# Minibinder design against Methanocaldococcus jannaschii dUTPase

The target was deoxyuridine 5'-triphosphate nucleotidohydrolase from Methanocaldococcus jannaschii.

Target sequence: IIGANTSKNFFDNLEEEQIQQCGIDLRVWKIFKIEGEGVIDFSNEKRKLPNYIEIFNSEKDEHIKLDRGVYIVKVADYIKIPENVAGFAYPRSSLLRMGATLYSAVHDPGYEGRPEYLMQVFNPITIYKYARIAQIVFVECRDVKGVYEGIYKGR

Starting minibinder: SVEEDQQFFMEKMQEMQEMMAQYMSEEDQKKMMEMMEGYFADADLSVEDFMSGEGMTEEDRAAFLMEFLSFFQHVEQIVAFLKKQQEAQH

Modelled complex:
């Protein structure tokens, strides 16, 4: 696990409250409602994403009340993950205790951008601009270029 | 019962610690345990309160176990990644 004293350097413009001991808290920027039907298949030939309707923007809105449903959340934090590092994000425990959760995939080495997560709301929740909704931790990927060591190991 | 809940937690905690020990250094295991403590505190929960039984309602104990199992799933995801990484080095 890469400690927050190091992983803070993968980000721009963190607030002190975002820097935890082992991870970095992520702030909400935009929230979207999903509209329309998605299509998923084996080959991606028929793959079609639904529409995203922006319903909240931390630059324009103070807060939003979300009713039961599903949403897409985009974080404000721009992440530049080193090539030898992967990221794992999870919802803050207070979010879970309020009856909402987030789902994310593994953030691959070399990822650069502002992640988007699916948010599932079971109980109404009010979210203020730039609220800390998730924490990301980083794990070092071992160097796989040790092929010569594997070949020359005394077996 | 309180005793059954505490026993379940202790068994799952041991399972989590054994899983971490297979794929993580002692330093990383300590970091994960510190992260778990902060995770519970964010929801106004603590392992100490849960194990003592003081100041916890039945609802608080259920919340504690739900939060712990969610954290356990995150540890499983990290461990699965580390396991795959080790398998790729053959």
């Amino acid at each position: 696990i890469i400690g927050a004293n190091t992983s803070k350097n993968f980000f721009d413009n963190l607030e002190e409250e975002q820097i935890q001991q082992c991870g970095i808290d992520l702030r909400v920027w935009k929230i979207f409602k999903i509209e329309g039907e998605g299509v998923i298949d084996f080959s991606n030939e028929k793959r079609k994403l639904p529409n995203y309707i922006e319903i909240f923007n931390s630059e324009k809105d103070e807060h939003i009340k979300l009713d039961r449903g599903v949403y897409i959340v985009k974080v404000a934090d721009y992440i530049k993950i080193p090539e030898n590092v992967a990221g794992f994000a999870y919802p803050r425990s207070s979010l879970l205790r309020m009856g909402a959760t987030l789902y994310s995939a593994v953030h691959d080495p070399g990822y650069e951008g502002r992640p988007e997560y699916l948010m599932q709301v079971f109980n109404p929740i009010t979210i203020y601009k730039y609220a800390r909704i998730a924490q990301i931790v980083f794990v070092e990927c071992r160097d796989v270029k040790g092929v010569y060591e594997g070949i020359y190991k005394g077996r | 019962s309180v005793e059954e809940d505490q026993q379940f937690f202790m068994e799952k905690m041991q399972e989590m610690q054994e899983m971490m020990a297979q794929y993580m250094s002692e330093e990383d295991q300590k970091k994960m345990m510190e992260m778990m403590e902060g995770y519970f505190a964010d929801a106004d929960l603590s392992v100490e309160d849960f194990m003592s039984g003081e100041g916890m309602t039945e609802e608080d104990r259920a919340a504690f176990l739900m939060e712990f199992l969610s954290f356990f799933q995150h540890v499983e995801q990290i461990v699965a990644f580390l396991k795959k990484q080790q398998e790729a080095q053959h």

All structures and binding outcomes here were predicted by computation, and none were measured.

## Round 1: K31W, D60E, Q86N

In the starting binder, K31 in helix 2 lay against target I1 and C22 and hydrogen-bonded to the I1 backbone. In helix 4, D60 formed a salt bridge with target R97, while Q86 had no steady partner.

The three mutations were predicted to impair binding, so the starting design remained the parent. The variant could not be placed reliably on the target. A bulky indole may have fitted poorly where the flexible lysine had been, but its effect was not isolated.

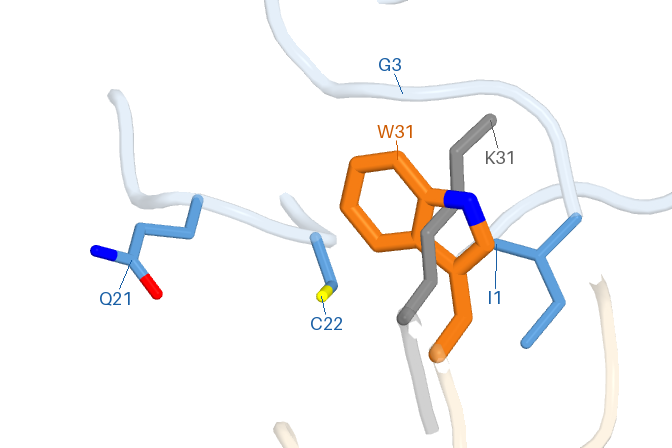
K31W beside target I1, Q21 and C22, with the old side chain in gray, the new one in orange and target residues in blue. The close-ups each come from a single predicted structure, whose polar contacts are dashed; the description keeps to bonds found in a majority of the models.

## Round 2: Y39M, D44L

Binder Y39 in helix 2 rested on target Y90 and S93, with a hydrogen bond from its backbone to S93. Loop residue D44 only grazed target R97.

This pair was computed to be unfavorable and was dropped. No trustworthy binding pose emerged, leaving it unclear whether the lost aromatic ring or the new hydrophobic loop residue mattered more.

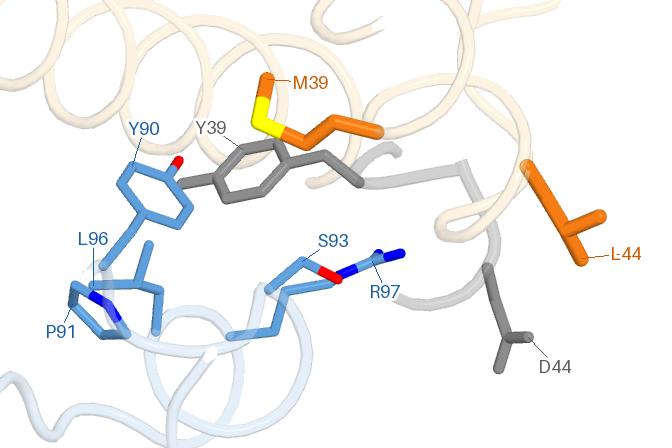
Y39M and D44L near target Y90, S93 and R97.

## Round 3: A43L, S70I

At the end of binder helix 2, A43 sat against target S93 and R97 and hydrogen-bonded to both through its backbone. Binder S70 in helix 4 brushed target L96.

The variant was a poorer predicted binder and was discarded. Its position on the target was uncertain. Leucine may have crowded the close backbone approach that alanine allowed, although S70I could also have contributed.

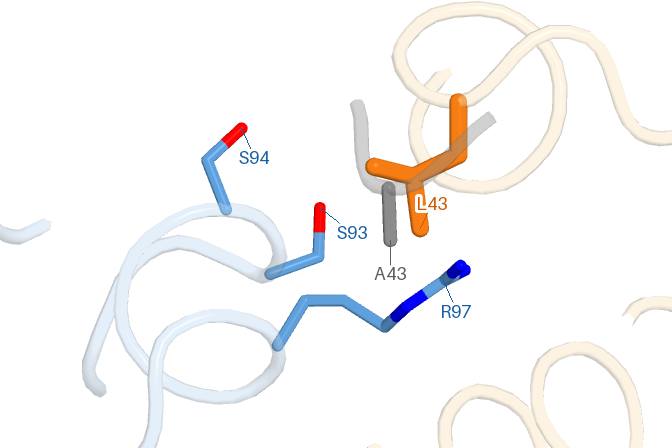
A43L with target S93, S94 and R97.

## Round 4: K31Q, M35L, A88R

Binder K31 contacted target I1 and C22, and M35, one helical turn along, nestled against target C22, Y90 and V137. Binder A88 made no lasting contact.

Together the mutations were predicted to destabilize the complex, and none was kept. No dependable interface was modelled. Glutamine removed lysine's charge and leucine was less flexible than methionine, so either might have loosened the fit around target C22.

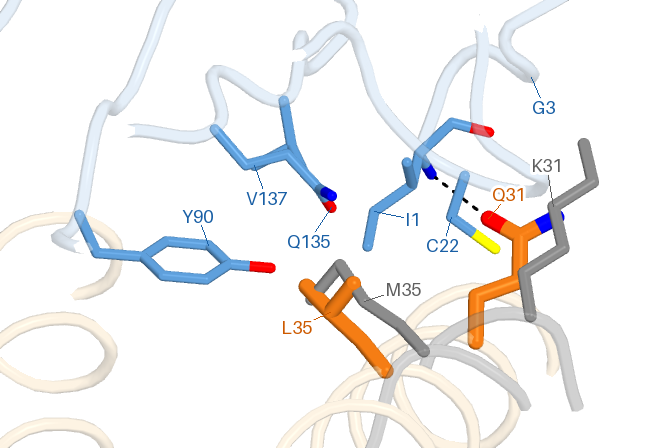
M35L and K31Q near target I1, C22, Y90 and V137.

## Round 5: D42E, Q85R, A88R

Binder D42 in helix 2 formed a salt bridge with target R92 and hydrogen bonds with S93 and S94. Near the end of helix 4, binder Q85 touched target C141 and R142 and hydrogen-bonded to the R142 backbone, while binder A88 had no regular partner.

The combination was expected to hurt, and the parent stayed. The pose was too uncertain to interpret, though added arginines near target R142 could have caused charge repulsion.

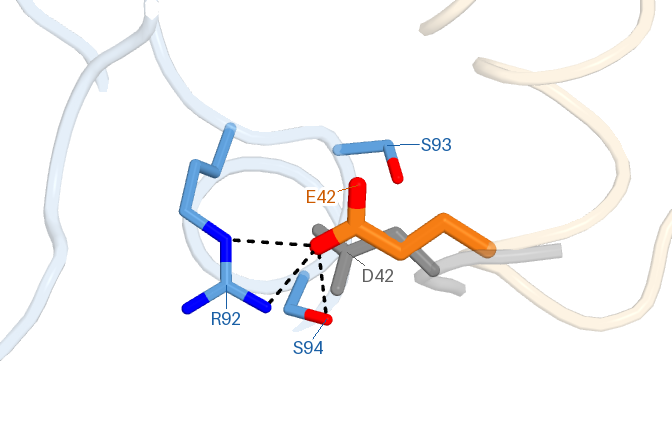
D42E beside target R92, S93 and S94.

## Round 6: M32V, E34S, D42W

Along binder helix 2, M32 leaned on target I1, E34 skimmed target Q21, and D42 engaged target R92, S93 and S94.

Binding was predicted to be impaired, so the set was rejected. The binder found no convincing placement. Tryptophan cannot replace a carboxylate in a salt bridge, which made D42W a plausible but unproven cause.

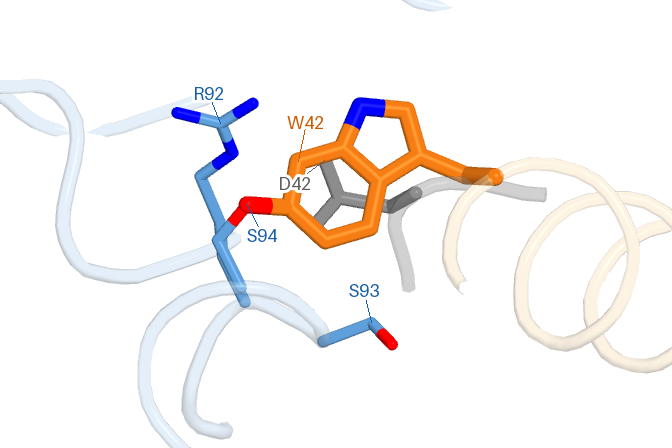
D42W with target R92, S93 and S94.

## Round 7: Q77K, Q85M

In binder helix 4, Q77 lightly touched target F88, and Q85 met target C141 and R142.

These mutations were computed to be unfavorable and were not retained. No reliable contacts could be assigned. Methionine lacked the amide that had bonded to the backbone of target R142, which may have contributed, as may the new lysine charge near a hydrophobic surface.

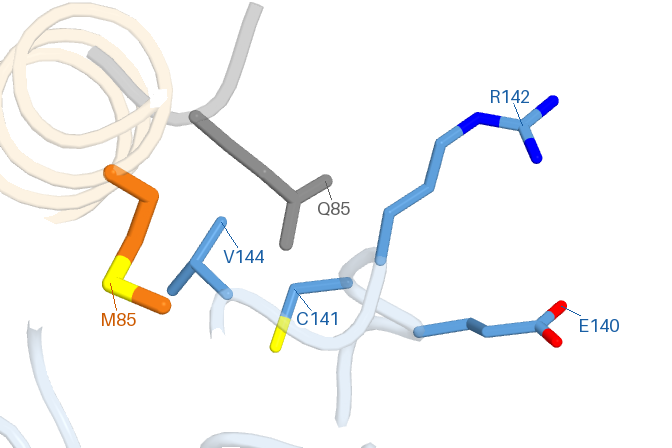
Q85M near target C141, R142 and V144.

## Round 8: H74F, I78V

Midway along binder helix 4, H74 lay on target Y90 and I78 on target F88, both strand residues.

Predicted binding was essentially unchanged, and the parent was kept. Binder F74 spread across target F88, Y90 and V137, and V78 still reached target F88, but binder M32 lost target I1. A gain from the more hydrophobic ring might have been offset by the smaller valine, or both changes may have been neutral.

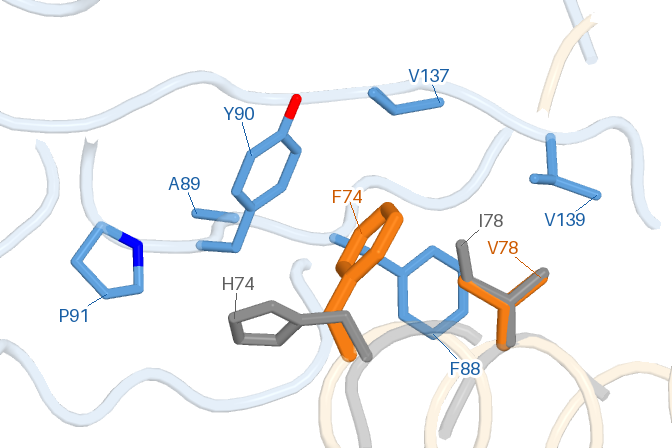
H74F and I78V with target F88, Y90, V137 and V139.

## Round 9: M35V, E67Y

Binder M35 occupied the patch formed by target C22, Y90 and V137. Binder E67 in helix 4 lay against target S93 and L96 and hydrogen-bonded to the R97 backbone.

The pair was computed to be neutral and was not carried forward. V35 kept methionine's partners, while Y67 rested on target L96 and R97 and preserved the backbone bond. Neither a long side chain at binder position 35 nor a charge at 67 appeared essential.

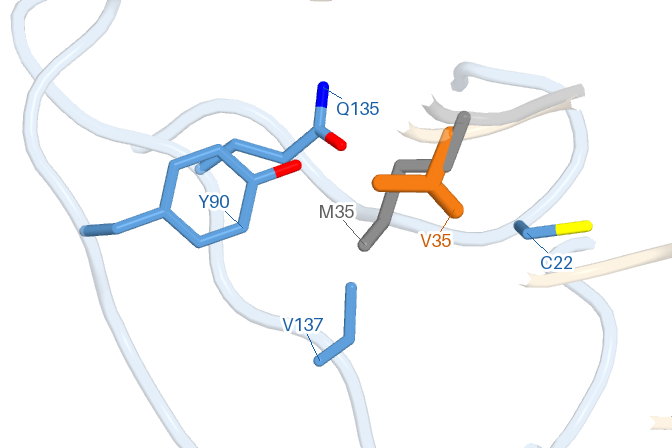
M35V beside target C22, Y90 and V137.

## Round 10: Y39Q, E67T

Binder Y39 and E67 approached target S93 from different helices, the former also touching target Y90 and the latter target L96 and R97.

The mutations were expected neither to help nor to hurt, so the parent stood. Q39 gave up the contact with target Y90 but hydrogen-bonded to the S93 backbone, while T67 scarcely reached that serine. Elsewhere, binder D28 gained a salt bridge with target R142. New polar contacts may have compensated for the reduced packing.

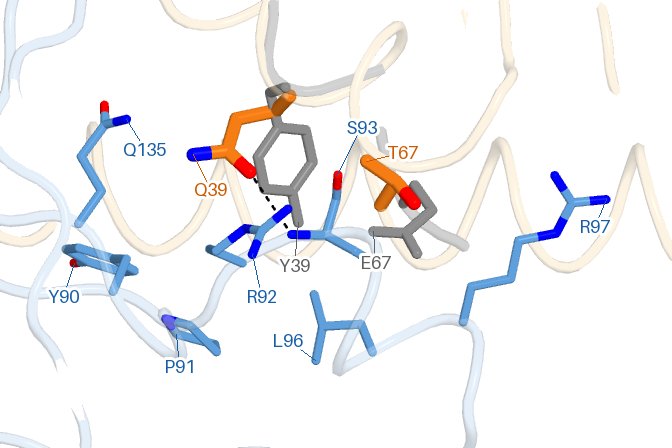
Y39Q and E67T near target Y90, S93, L96 and R97.

## Round 11: K31T, M35V

Binder K31 bonded to the backbone of target I1, and binder M35 covered target C22, Y90 and V137.

This variant was a poorer predicted binder and was set aside. It had no well-defined pose. Because M35V had been tolerated in round 9, albeit with a different partner, suspicion fell on K31T: threonine was probably too short to reach the target backbone.

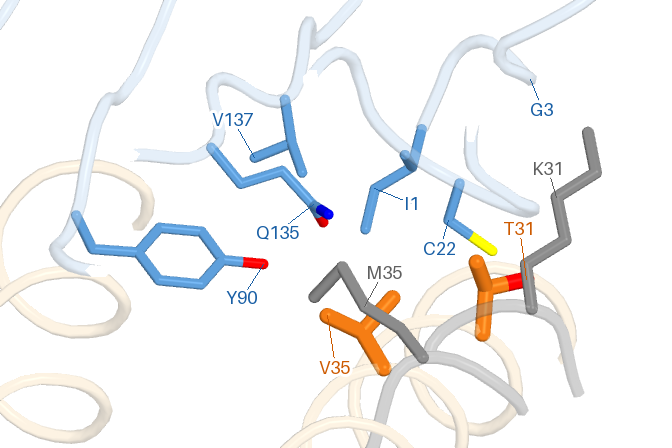
M35V and K31T with target I1, C22, Y90 and V137.

## Round 12: D28I, Y39L, Q85R

Binder D28 in helix 2 touched target I1 and hydrogen-bonded to its backbone. Binder Y39 sat on target Y90 and S93, and Q85 on target C141 and R142.

The changes were predicted to destabilize the complex and were discarded. The modelled arrangement was unreliable. Isoleucine could not make aspartate's hydrogen bond, and arginine again put positive charge near target R142, so more than one cause was possible.

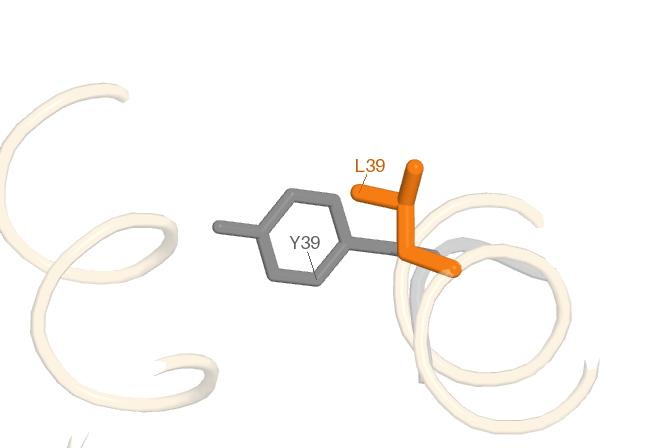
Y39L, with the parent binder overlaid on the new pose.

## Round 13: D42E, S70N, H74F

Binder D42 made polar contacts with target R92, S93 and S94. Binder S70 just reached target L96, and H74 rested on target Y90.

This set was predicted to improve binding and became the parent. E42 kept the salt bridge and bonds to both serines while also packing against target R92 and S94. N70 settled onto target L96, and F74 covered target F88, Y90 and V137. Slightly larger side chains probably filled the interface while preserving its polar pairing. H74F had brought no net gain alongside I78V, and no single mutation could be credited here.

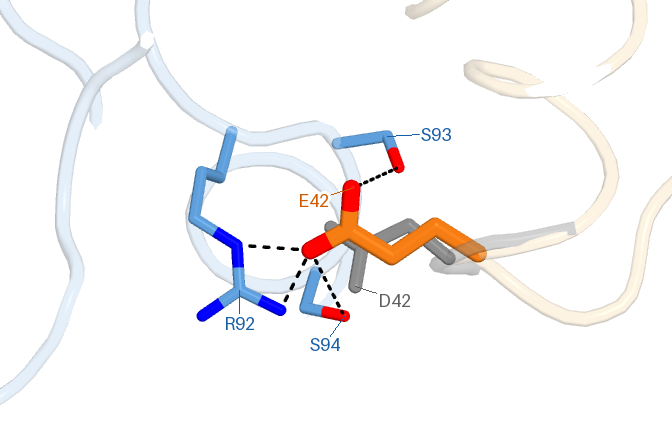
D42E with target R92, S93 and S94.

## Round 14: I78F, F81M, Q85E

In the new parent, I78 touched target F88, F81 spanned target A86, F88, V139 and C141, and Q85 lay against target R142.

The result was computed to be strongly unfavorable, and the mutations were dropped. No credible pose remained. Removing the ring at binder position 81 while adding bulk at 78 may have spoiled the fit to the hydrophobic strands, though Q85E could have shared the blame.

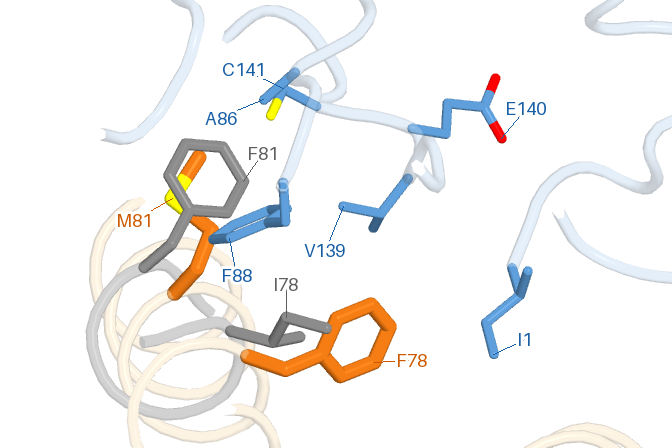
F81M and I78F near target A86, F88, V139 and C141.

## Round 15: K30E, D44G

Binder K30 in helix 2 had no persistent target contact, and D44 sat at the fringe of target R97.

The pair was expected to hurt and was not adopted. E30 and G44 were as uninvolved as their predecessors, but packing was lost between binder A43 and target S93 and between binder M66 and target L96. Contacts at the mutated sites did not explain the result.

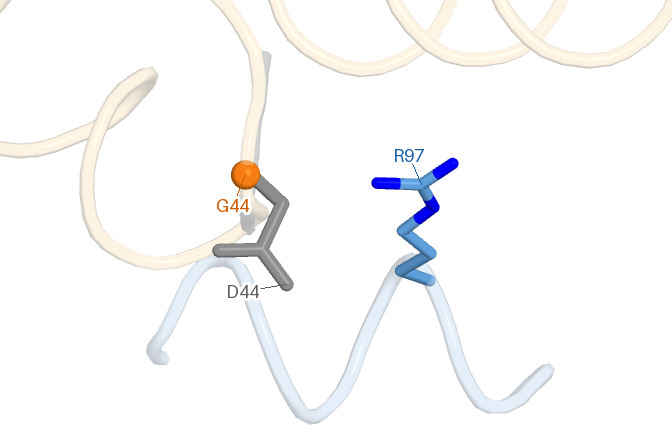
D44G beside target R97.

## Round 16: D49G, M66L, E67I

Binder D49 in helix 3 had no steady target partner. In helix 4, M66 touched target L96, while E67 contacted target S93, L96 and the R97 backbone.

The mutations were predicted to stabilize the complex, and all three entered the parent. I67 lost the backbone bond but stayed against target S93 and L96, L66 only grazed target L96, and G49 made no regular contact. Binder Y39 gained packing with target R92 and a hydrogen bond to the P91 backbone, and binder E42 bonded to the backbone of target S93. A hydrophobic neighbor for target L96 may have helped helix 2 settle, but the contributions were not separated.

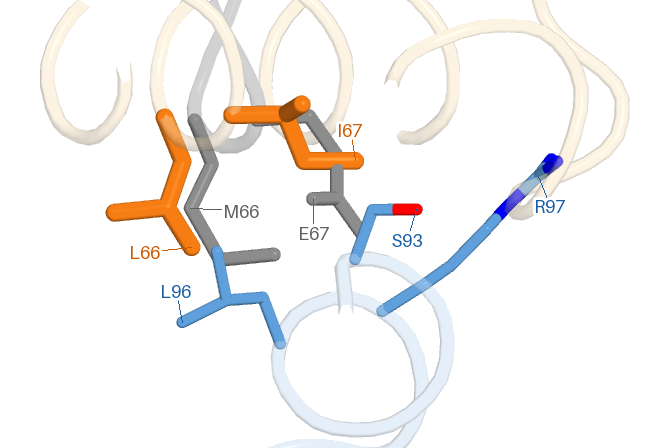
E67I and M66L with target S93, L96 and R97.

## Round 17: M35W, I78Y

Binder M35 fitted against target C22, Y90 and V137, and binder I78 against target F88.

The variant was a far poorer predicted binder, and the parent was retained. W35 kept those partners and added hydrogen bonds to target Y90 and Q135, while Y78 reached target F88 and V139. However, binder K31 lost its hold on target I1, D28 stopped packing there, and binder E42 came near the like-charged target D25. The large rings probably shifted the binder, at a cost exceeding their local gains.

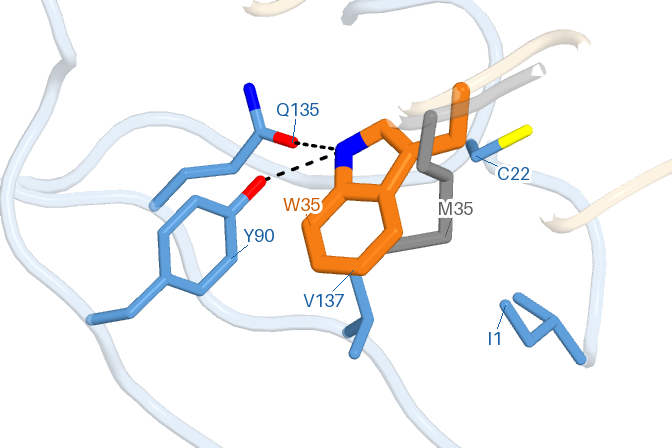
M35W near target C22, Y90, Q135 and V137.

## Round 18: D44G, F74L

Binder D44 made marginal contact with target R97, and F74 lay across target F88, Y90 and V137.

The pair was expected to help slightly and was carried into the parent. G44 remained peripheral, and L74 touched only target Y90. Binder K31 no longer packed against target I1, nor M35 against target Y90, so the contacts did not account for the small gain. The tolerance of D44G here suggested that K30E had been the liability in round 15, although the parents differed.

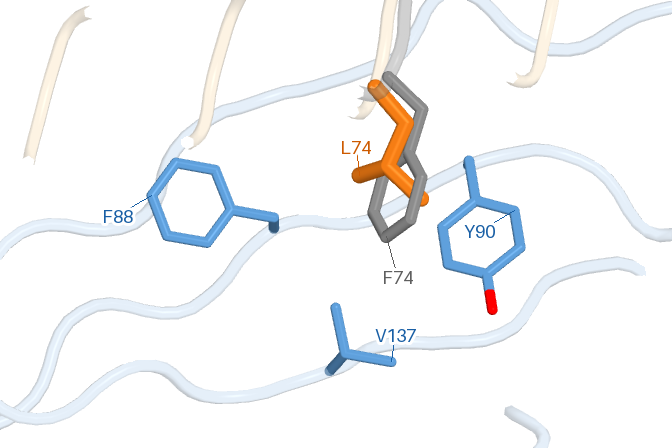
F74L beside target F88, Y90 and V137.

## Round 19: G38A, F40L, L74H

Binder G38 and F40 in helix 2 lacked stable target contacts, while L74 rested on target Y90.

These mutations were predicted to impair binding slightly and were not kept. A38 and L40 gained no partners, and H74 touched target F88 and Y90. Binder Q22 and M24 formed backbone hydrogen bonds with the target's C-terminal stretch, but binder A43 lost its bond to target S93 and its packing with R97, and binder Q77 slipped off target F88. Those central losses may have outweighed the additions.

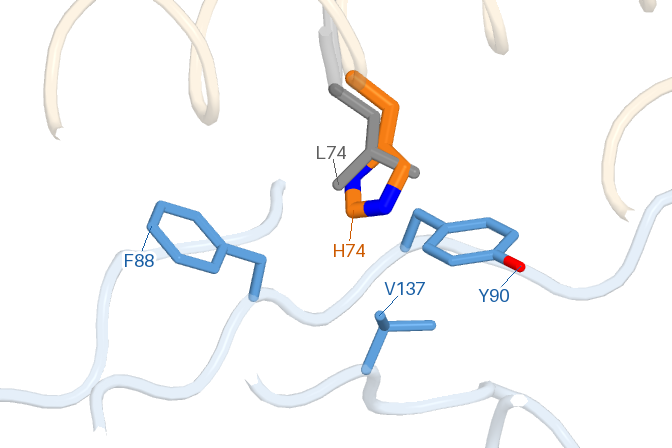
L74H with target F88, Y90 and V137.

## Final design

The best design came from round 18 and carried D42E, D44G, D49G, M66L, E67I, S70N and H74L relative to the start. It was a far better predicted binder than the starting design, with moderate confidence in the modelled interface.

Final sequence: SVEEDQQFFMEKMQEMQEMMAQYMSEEDQKKMMEMMEGYFAEAGLSVEGFMSGEGMTEEDRAAFLLIFLNFFQLVEQIVAFLKKQQEAQH

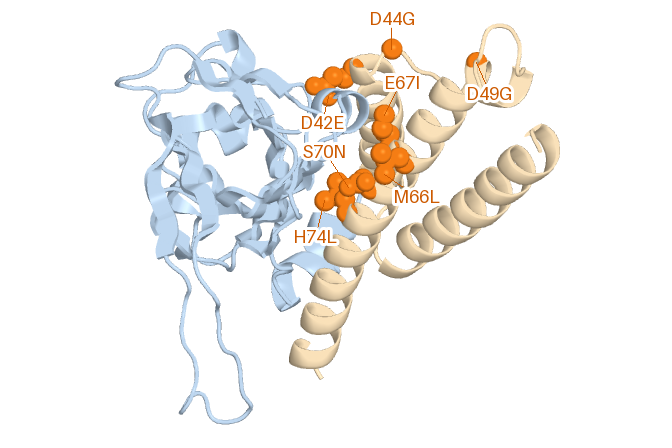
The final complex, with the target in pale blue, the binder in pale orange and side chains that differ from the start as orange spheres.

## What the predictions favored

Binder helices 2 and 4 carried the interface. Around target R92, S93, S94 and R97, the predictions favored acidic residues at binder positions 42 and 60, with glutamate at 42 in the best design, and a small alanine at 43. Binder Y39 supplied packing and hydrogen bonding, although glutamine was tolerated. Binder D28 and K31 provided polar side chains for the backbone of target I1.

The hydrophobic surfaces suited mostly medium-sized binder side chains: methionine or valine at 35 against target C22 and V137, leucine or phenylalanine at 74 on target Y90, and isoleucine or valine at 78 on target F88, with binder F81 covering the adjoining patch. Binder position 67 was permissive, and the best design placed I67 and N70 against target L96.

The predictions disfavored variants with large aromatics at binder positions 35, 42 or 78, extra bulk at 43, or replacements of K31, F81 or Q85. Every mutation was tested alongside others, so these preferences remained inferences from combinations.